Edits to a minibinder against a bacterial cupin protein

The target is a bacterial protein containing a cupin type-2 domain. Its binding site lies mostly on beta strands, with some neighbouring loops.

Target sequence: MNEVPVGKITGRETRDLINGKSVGSRSISLRITDVLPGALCSPGHVHTECEEVIFILSGQGEIKIGEETFPMKVGDAIHLPTGVPHLIRNTGKETMRMACSFSSNDISRDLKSEEGMNF

Starting minibinder, 84 residues: SSQIEKLMEKIEEKIEEEIKKNGDSNVSNVFIIRIHNDDDDEDGLSKQDVAFFALRLLMFFQKFSNKTKHRIAVFKFPLKSDKN

Predicted structure:
């Protein structure tokens, strides 16, 4: 069984399956993000040097993109280019699981907090 | 799988169509692509298919230049085609 370290960030748990540290990726990352029931992935954030594609695997929630809010449902894919602030919350009673792909091998380097963002 | 590849092709064609339609504007590249399963009790995509799909979409989107402004385009695709 392959063990992937579990990260803990406000409201969620992360599993970095592919990045520079885990497998020597040069330009991509794949992370599984489990958003706890009712949790807000605070603070909002913006990608400074990479794009993200989020794919919803289970559960349900909402994403605020700029000033607009959209539902997140199983089977949704959301493309987030650089420079677009976003904030995610789990509106359900079950864990919302997301597959998050990034065009960077080091997600923490290319992420900036967007304080004050609310639903 | 052939079903997933056909779905990806349809999604890519729709995205390219939307980008071409707005070629002379400062159009955002935020896309929300809703793939729905008509069978509420069934898992839609396998774990392997999900990883493939997420990475394939990321690679596809890297082909396009970012703009200074954004707008949000929402598209819906059935996982399975309607019969009849």
């Amino acid at each position: 069984m392959n063990e992937v370290p579990v990260g803990k960030i406000t409201g969620r748990e992360t599993r970095d399956l592919i990045n520079g540290k885990s497998v020597g990726s040069r330009s991509i990352s794949l992370r599984i993000t489990d958003v706890l029931p009712g949790a807000l992935c605070s603070p909002g954030h913006v990608h400074t040097e990479c794009e993200e594609v989020i794919f919803i695997l289970s559960g349900q929630g909402e994403i605020k993109i700029g000033e607009e809010t959209f539902p997140m449902k199983v089977g949704d894919a959301i493309h987030l280019p650089t420079g677009v602030p976003h904030l995610i919350r789990n509106t359900g009673k079950e864990t919302m699981r997301m597959a998050c792909s990034f065009s960077s091998n080091d997600i923490s380097r290319d992420l900036k907090s967007e304080e004050g963002m609310n639903f | 799988s052939s079903q997933i590849e056909k779905l990806m092709e349809k999604i890519e064609e729709k995205i390219e169509e939307e980008i071409k339609k707005n070629g002379d504007s400062n159009v955002s590249n935020v896309f929300i692509i809703r793939i729905h399963n008509d069978d509420d009790d069934e898992d839609g995509l396998s774990k392997q298919d999900v990883a493939f799909f997420a990475l394939r979409l990321l690679m596809f989107f890297q082909k396009f230049s970012n703009k200074t402004k954004h707008r949000i385009a929402v598209f819906k695709f059935p996982l399975k085609s309607d019969k009849n």

The binder's first strand pairs with the backbone of target Gly75, Ala77 and His79, while its second helix lies across target Val53, Phe55 and Ser101. All structures and binding effects here are computed estimates, not measurements. Each variant is built on the current lead, the best design so far.

Variant 1. Binder Val30, in the first strand, touches target Ile65, Pro81 and Val84. In the second helix, binder Leu58 meets target Glu51, Val53 and Ser101 through Ser103, and binder Phe61 meets target Val53 and His79. Is the V30L+L58W+F61S variant a stronger or weaker binder than the starting design? Prediction: Weaker. No reliable binding arrangement emerges. Tryptophan may crowd its site and serine may leave a gap, but the three edits cannot be judged separately.

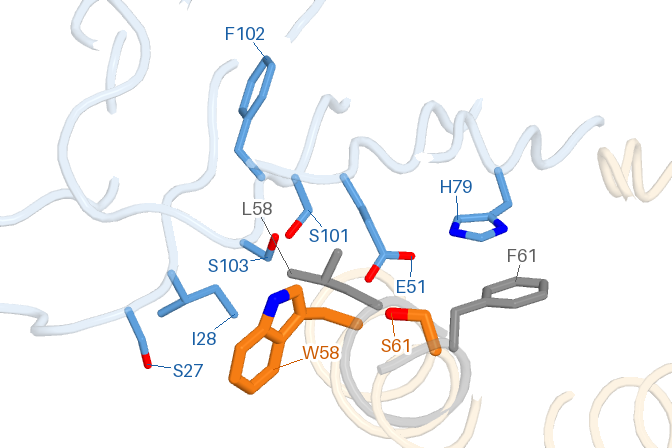
L58W and F61S near target Glu51, His79 and Ser101, with old side chains in gray, new ones in orange and target residues in blue. Each close-up shows one of several predicted models, with close polar atoms joined by dashes; only those that persist from model to model count as bonds in the text.

Variant 2. Binder Phe31 shares a backbone hydrogen bond with target His79, and binder Phe61 rests on target Val53 and His79. What effect does F31L+F61Q have on affinity? Prediction: Affinity decreases. The binder's placement is again uncertain. Leucine can make the same backbone bond, so polar glutamine at a packing position is a plausible cause, although losing the ring of binder Phe31 could also matter.

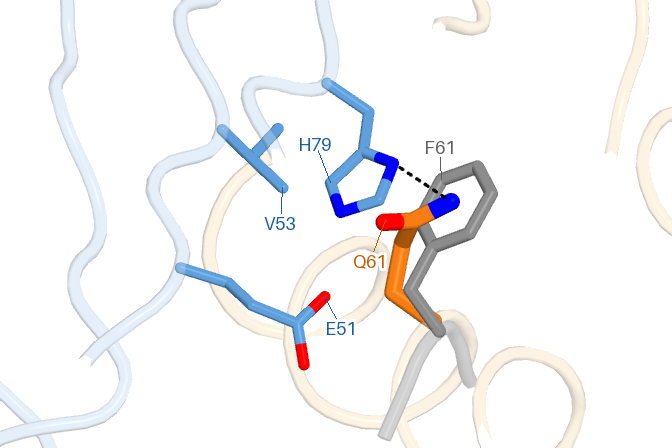
F61Q beside target Glu51, Val53 and His79.

Variant 3. Binder Leu58 lies against target Glu51, Val53, Ser101, Phe102 and Ser103. Does L58V improve, impair or maintain binding? Prediction: Likely improves, and this variant becomes the current lead. Valine keeps those neighbours and adds target Glu52, while binder Asn66 gains a hydrogen bond to target Glu51 and packing against target Thr82. A shorter nonpolar side chain probably lets the helix settle more snugly.

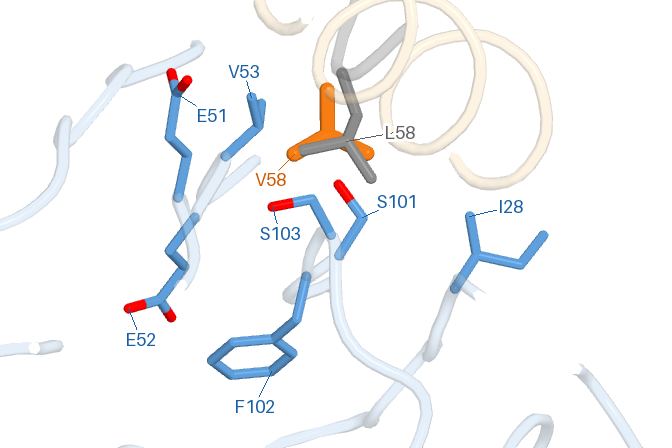
L58V among target Glu51, Glu52, Val53 and Ser101 through Ser103.

Variant 4. Binder Glu18, in the first helix, has no lasting target contact. Binder Ile35 touches target Phe55 and pairs with the backbone of target Gly75, and binder Gln62 hydrogen-bonds to target Ser103. Does E18K+I35V+Q62K bring stronger binding than the current lead? Prediction: No, binding weakens. Valine keeps the backbone bond but no longer reaches target Phe55. Binder Lys62 touches the serine without bonding, and binder Asn66 loses its bond to target Glu51. These losses may outweigh a new contact between binder Phe31 and target His79.

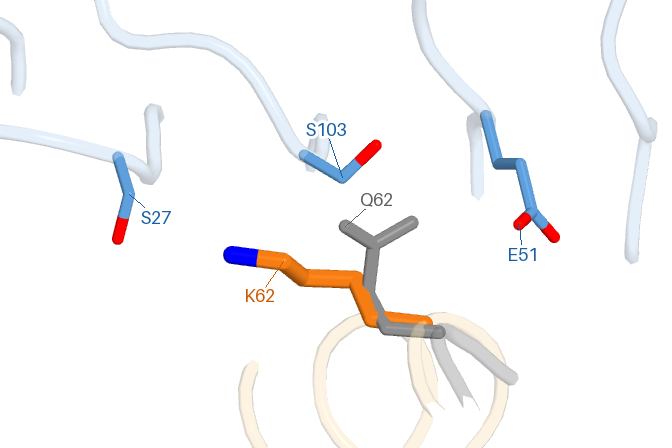
Q62K near target Ser27, Glu51 and Ser103.

Variant 5. Binder Ile35 contacts target Phe55 and Gly75, and binder Val58 sits on the patch around target Val53 and Ser101. Should I35N+V58Y bind worse than the current lead? Prediction: Yes, far worse. No dependable complex is modelled. Tyrosine may be too bulky where valine fits, and asparagine is a poor substitute for a hydrocarbon beside an aromatic ring. Either or both could be responsible.

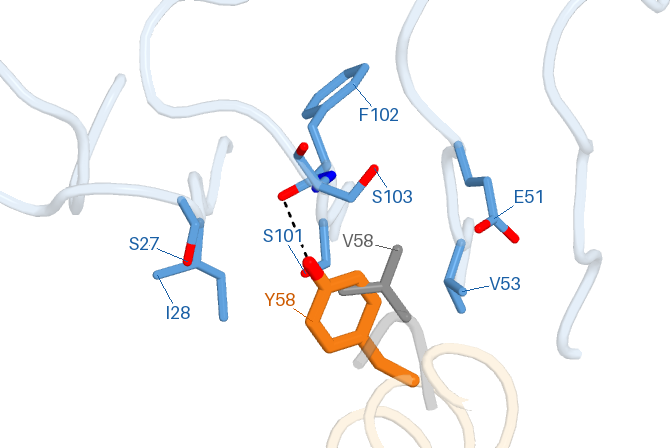
V58Y with target Glu51, Val53, Ser101 and Phe102.

Variant 6. Binder Ser2, in the first helix, makes no persistent contact, while binder Phe61 touches target Val53 and His79. Is S2K+F61L a stronger or weaker binder than the current lead? Prediction: Weaker. Leucine reaches only the histidine, and binder Asn66 loses its hydrogen bond to target Glu51. However, binder Ser28 gains contact with target Pro81, as do binder Asn29 and Phe31 with target His79. These mixed changes do not clearly explain the decline.

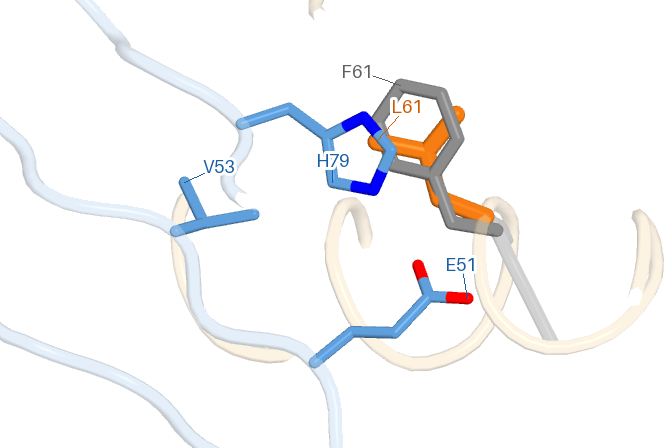
F61L beside target Glu51, Val53 and His79.

Variant 7. Binder Ala54, in the second helix, offers only a backbone hydrogen bond to target Ser101, and binder Phe61 still meets target Val53 and His79. How does A54V+F61L affect affinity? Prediction: Affinity increases, and both edits are carried forward. Binder Val54 keeps the bond and adds packing against target Val53, Phe55 and Ser101. Binder Leu61 touches target His79, and the gains at binder positions 28, 29 and 31 recur, though binder Ile35 leaves target Phe55 and binder Val58 leaves target Ser103. Since F61L was also in variant 6, valine filling a nonpolar gap is the likelier explanation, but it is not tested alone.

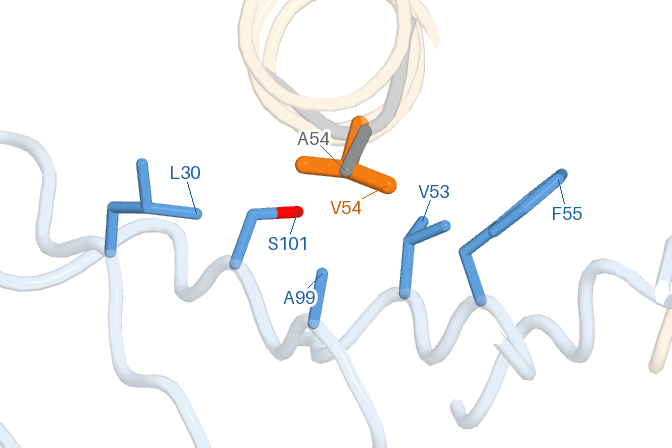
A54V among target Leu30, Val53, Phe55, Ala99 and Ser101.

Variant 8. In the first strand, binder Ile32 rests on target Phe70 and Ile78. Binder Arg34 forms a salt bridge with target Asp76 and a hydrogen bond to the backbone of target Pro71. Does I32M+R34I improve, impair or maintain binding? Prediction: Likely impairs, by a large margin. The binder cannot be placed with confidence. Isoleucine can supply neither of arginine's polar interactions, and flexible methionine may support the strand less well than a beta-branched residue.

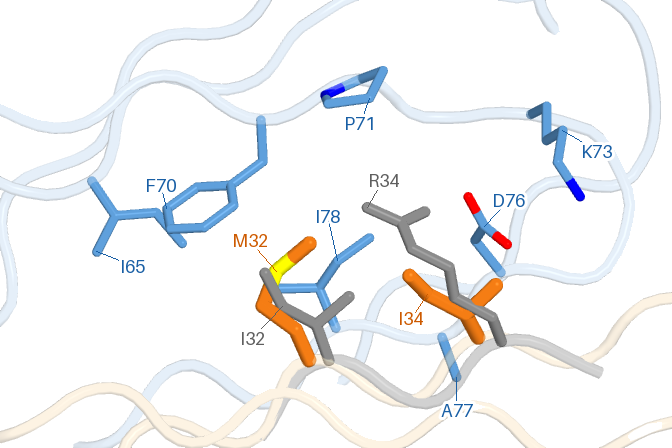
I32M and R34I with target Phe70, Pro71, Asp76 and Ile78.

Variant 9. In the current lead, binder Gln62 touches target Ser103 without a hydrogen bond. Does Q62K bring about stronger binding? Prediction: No, binding roughly matches the current lead, which stays unchanged. Lysine keeps the contact, suggesting that either long polar side chain serves. This hints that the other edits mattered in variant 4, although glutamine had a hydrogen bond to lose there.

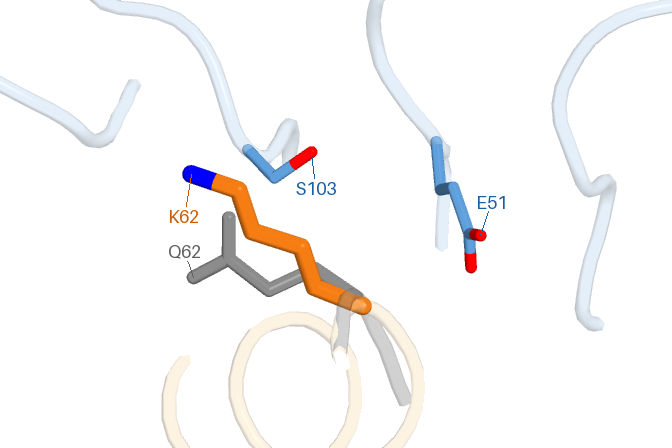
Q62K beside target Glu51 and Ser103.

Variant 10. Binder Ala51, in the second helix, only grazes target Leu30. Should the A51R variant bind worse than the current lead? Prediction: Yes, worse. Arginine makes fuller contact with that leucine and binder Val58 regains target Ser103, but binder Val54 loses its backbone bond to target Ser101. A long, charged side chain probably suits this nonpolar spot poorly and may nudge the helix.

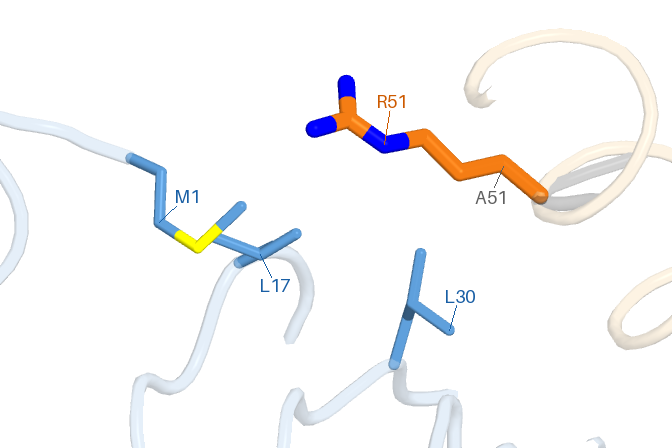
A51R near target Met1, Leu17 and Leu30.

Variant 11. Neither binder Lys6, in the first helix, nor binder Lys47, in the second, consistently touches the target. Is K6V+K47L a stronger or weaker binder than the current lead? Prediction: Stronger, so both edits are kept. Binder Leu47 now meets target Leu57, while binder Val6 remains outside the interface. The added hydrophobic contact is a plausible reason, though an indirect effect of K6V is possible.

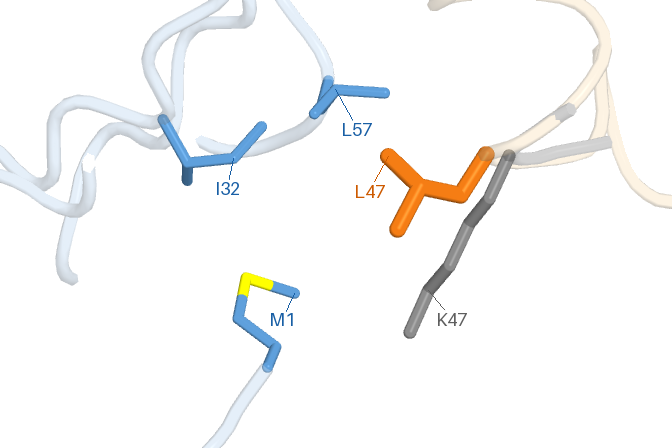
K47L near target Met1, Ile32 and Leu57.

Variant 12. In the binder's loops, Leu45 lies on target Phe55, Asn66 brushes target Thr82, and Lys83 has no regular target partner. What does L45F+N66K+K83D do to affinity? Prediction: Affinity increases, and all three edits join the current lead. Binder Phe45 spans target Phe55, Val74 and Gly75, while the other new residues make no stable contact. The broader ring may account for the gain, even though binder Ile32 loses packing with target Ile78 and binder Leu47 with target Leu57.

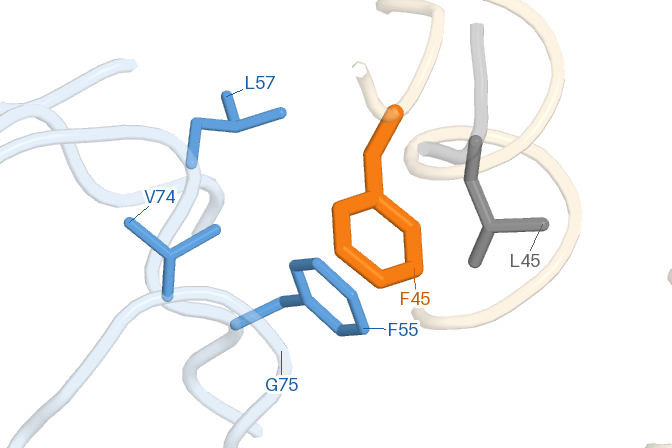
L45F with target Phe55, Leu57, Val74 and Gly75.

Variant 13. Binder Leu47 now lightly touches target Ile32 and Leu57, and binder Val54 nestles against target Val53, Phe55 and Ser101. Does L47G+V54S improve, impair or maintain binding? Prediction: Likely impairs it severely. Serine retains only the backbone bond to target Ser101, and glycine holds no contact. Binder Phe45 loses target Val74 and Gly75, although binder Ile32 regains target Ile78. Lost hydrophobic packing is a likely cause, and glycine may also loosen the helix.

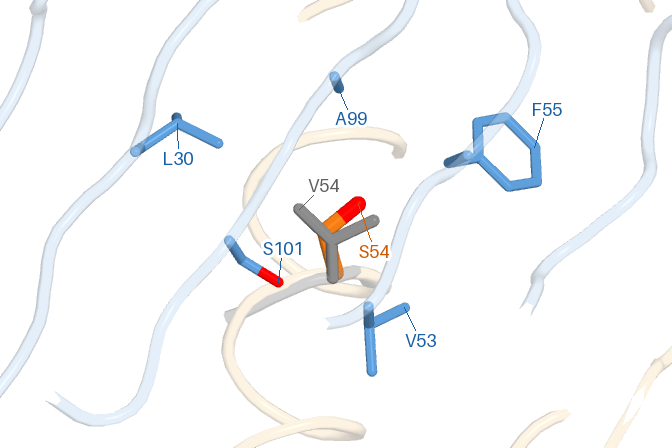
V54S among target Leu30, Val53, Phe55, Ala99 and Ser101.

Variant 14. Binder Val30 sits against target Ile65, Pro81 and Val84, while binder Ser65, in a loop, hydrogen-bonds to target Glu51. Does V30I+S65K bring stronger binding than the current lead? Prediction: Yes, stronger binding results, and both edits are retained. Isoleucine keeps the same partners and lysine has no steady one. Binder Ser28 and Asn29 lose their contacts with target Pro81 and His79, respectively. The contacts do not explain the gain, though isoleucine may fill its nonpolar site more completely.

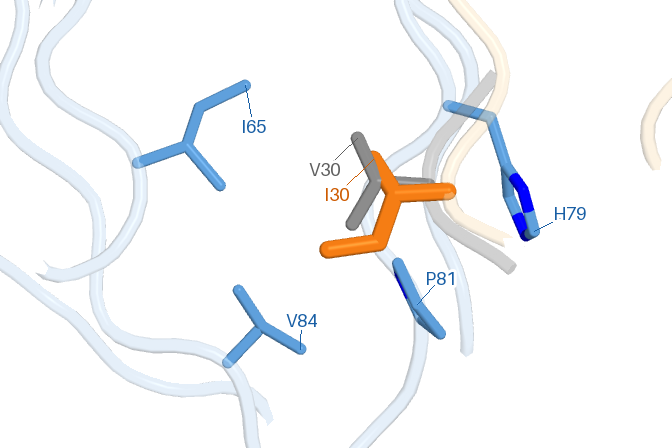
V30I with target Ile65, His79, Pro81 and Val84.

Variant 15. Binder Arg34 engages target Pro71 and Asp76, binder Leu47 now touches target Met1, and binder Phe53 lies against target Phe55 and Ala77. Should R34L+L47S+F53Y bind worse than the current lead? Prediction: Yes, much worse. No trustworthy arrangement is found. As in variant 8, removing the salt bridge is a suspect, but serine and tyrosine also bring hydroxyl groups to nonpolar contacts.

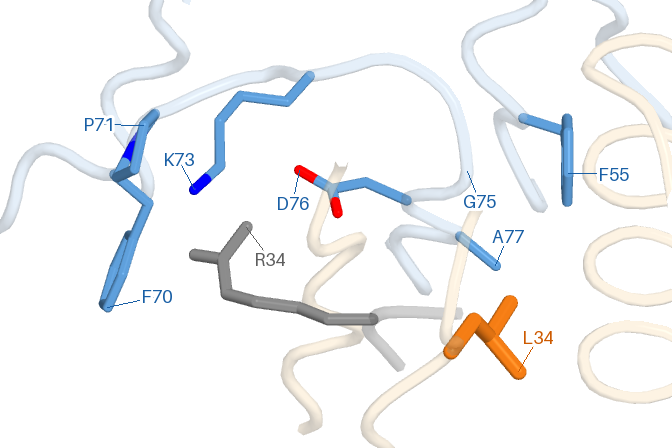
R34L, overlaid on the earlier design's pose, near target Pro71, Lys73 and Asp76.

Variant 16. Binder His36, in the first strand, has no consistent contact with the target. Is H36E a stronger or weaker binder than the current lead? Prediction: Neither, about on par, and the edit is not kept. Glutamate also stays out of the interface, which probably explains the tolerance. Binder Arg34 comes close to the like charge of target Lys73, without evident cost.

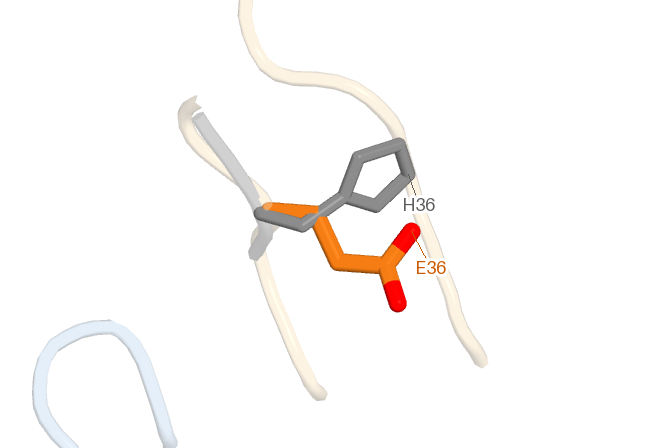
H36E on the binder, with no target residue near enough to be drawn.

The best design overall is variant 14, predicted to bind far better than the start, with a confidently modelled interface. It carries K6V+V30I+L45F+K47L+A54V+L58V+F61L+S65K+N66K+K83D.

Final sequence: SSQIEVLMEKIEEKIEEEIKKNGDSNVSNIFIIRIHNDDDDEDGFSLQDVAFFVLRLVMFLQKFKKKTKHRIAVFKFPLKSDDN

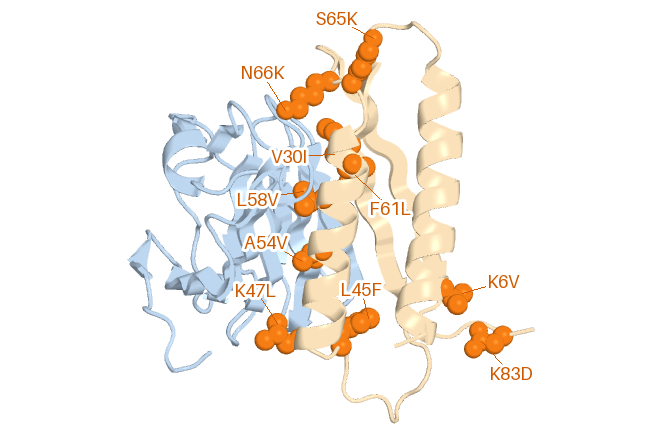
The final complex, with the target in pale blue, the binder in pale orange and side chains that differ from the start as orange spheres.

What does this target want from a binder? The predictions favor a strand whose backbone, at binder positions 31, 33 and 35, pairs with target His79, Ala77 and Gly75. Along it, they favor branched hydrophobic residues at binder positions 30 and 32, and arginine at 34 facing target Asp76.

On the binder's second helix, they favor compact nonpolar side chains against target Val53 and Ser101: valine at 58, the only gain traced to a single edit, and probably valine at 54. Binder Phe45, Leu47, Val50, Phe53, Leu57 and Leu61 extend this hydrophobic face, while position 62 accepts glutamine or lysine.

The predictions disfavor arginine at binder position 51. With less certainty, because the edits came in groups, they also argue against large aromatics at 58, polar residues at 35, 54 or 61, and removing binder Arg34.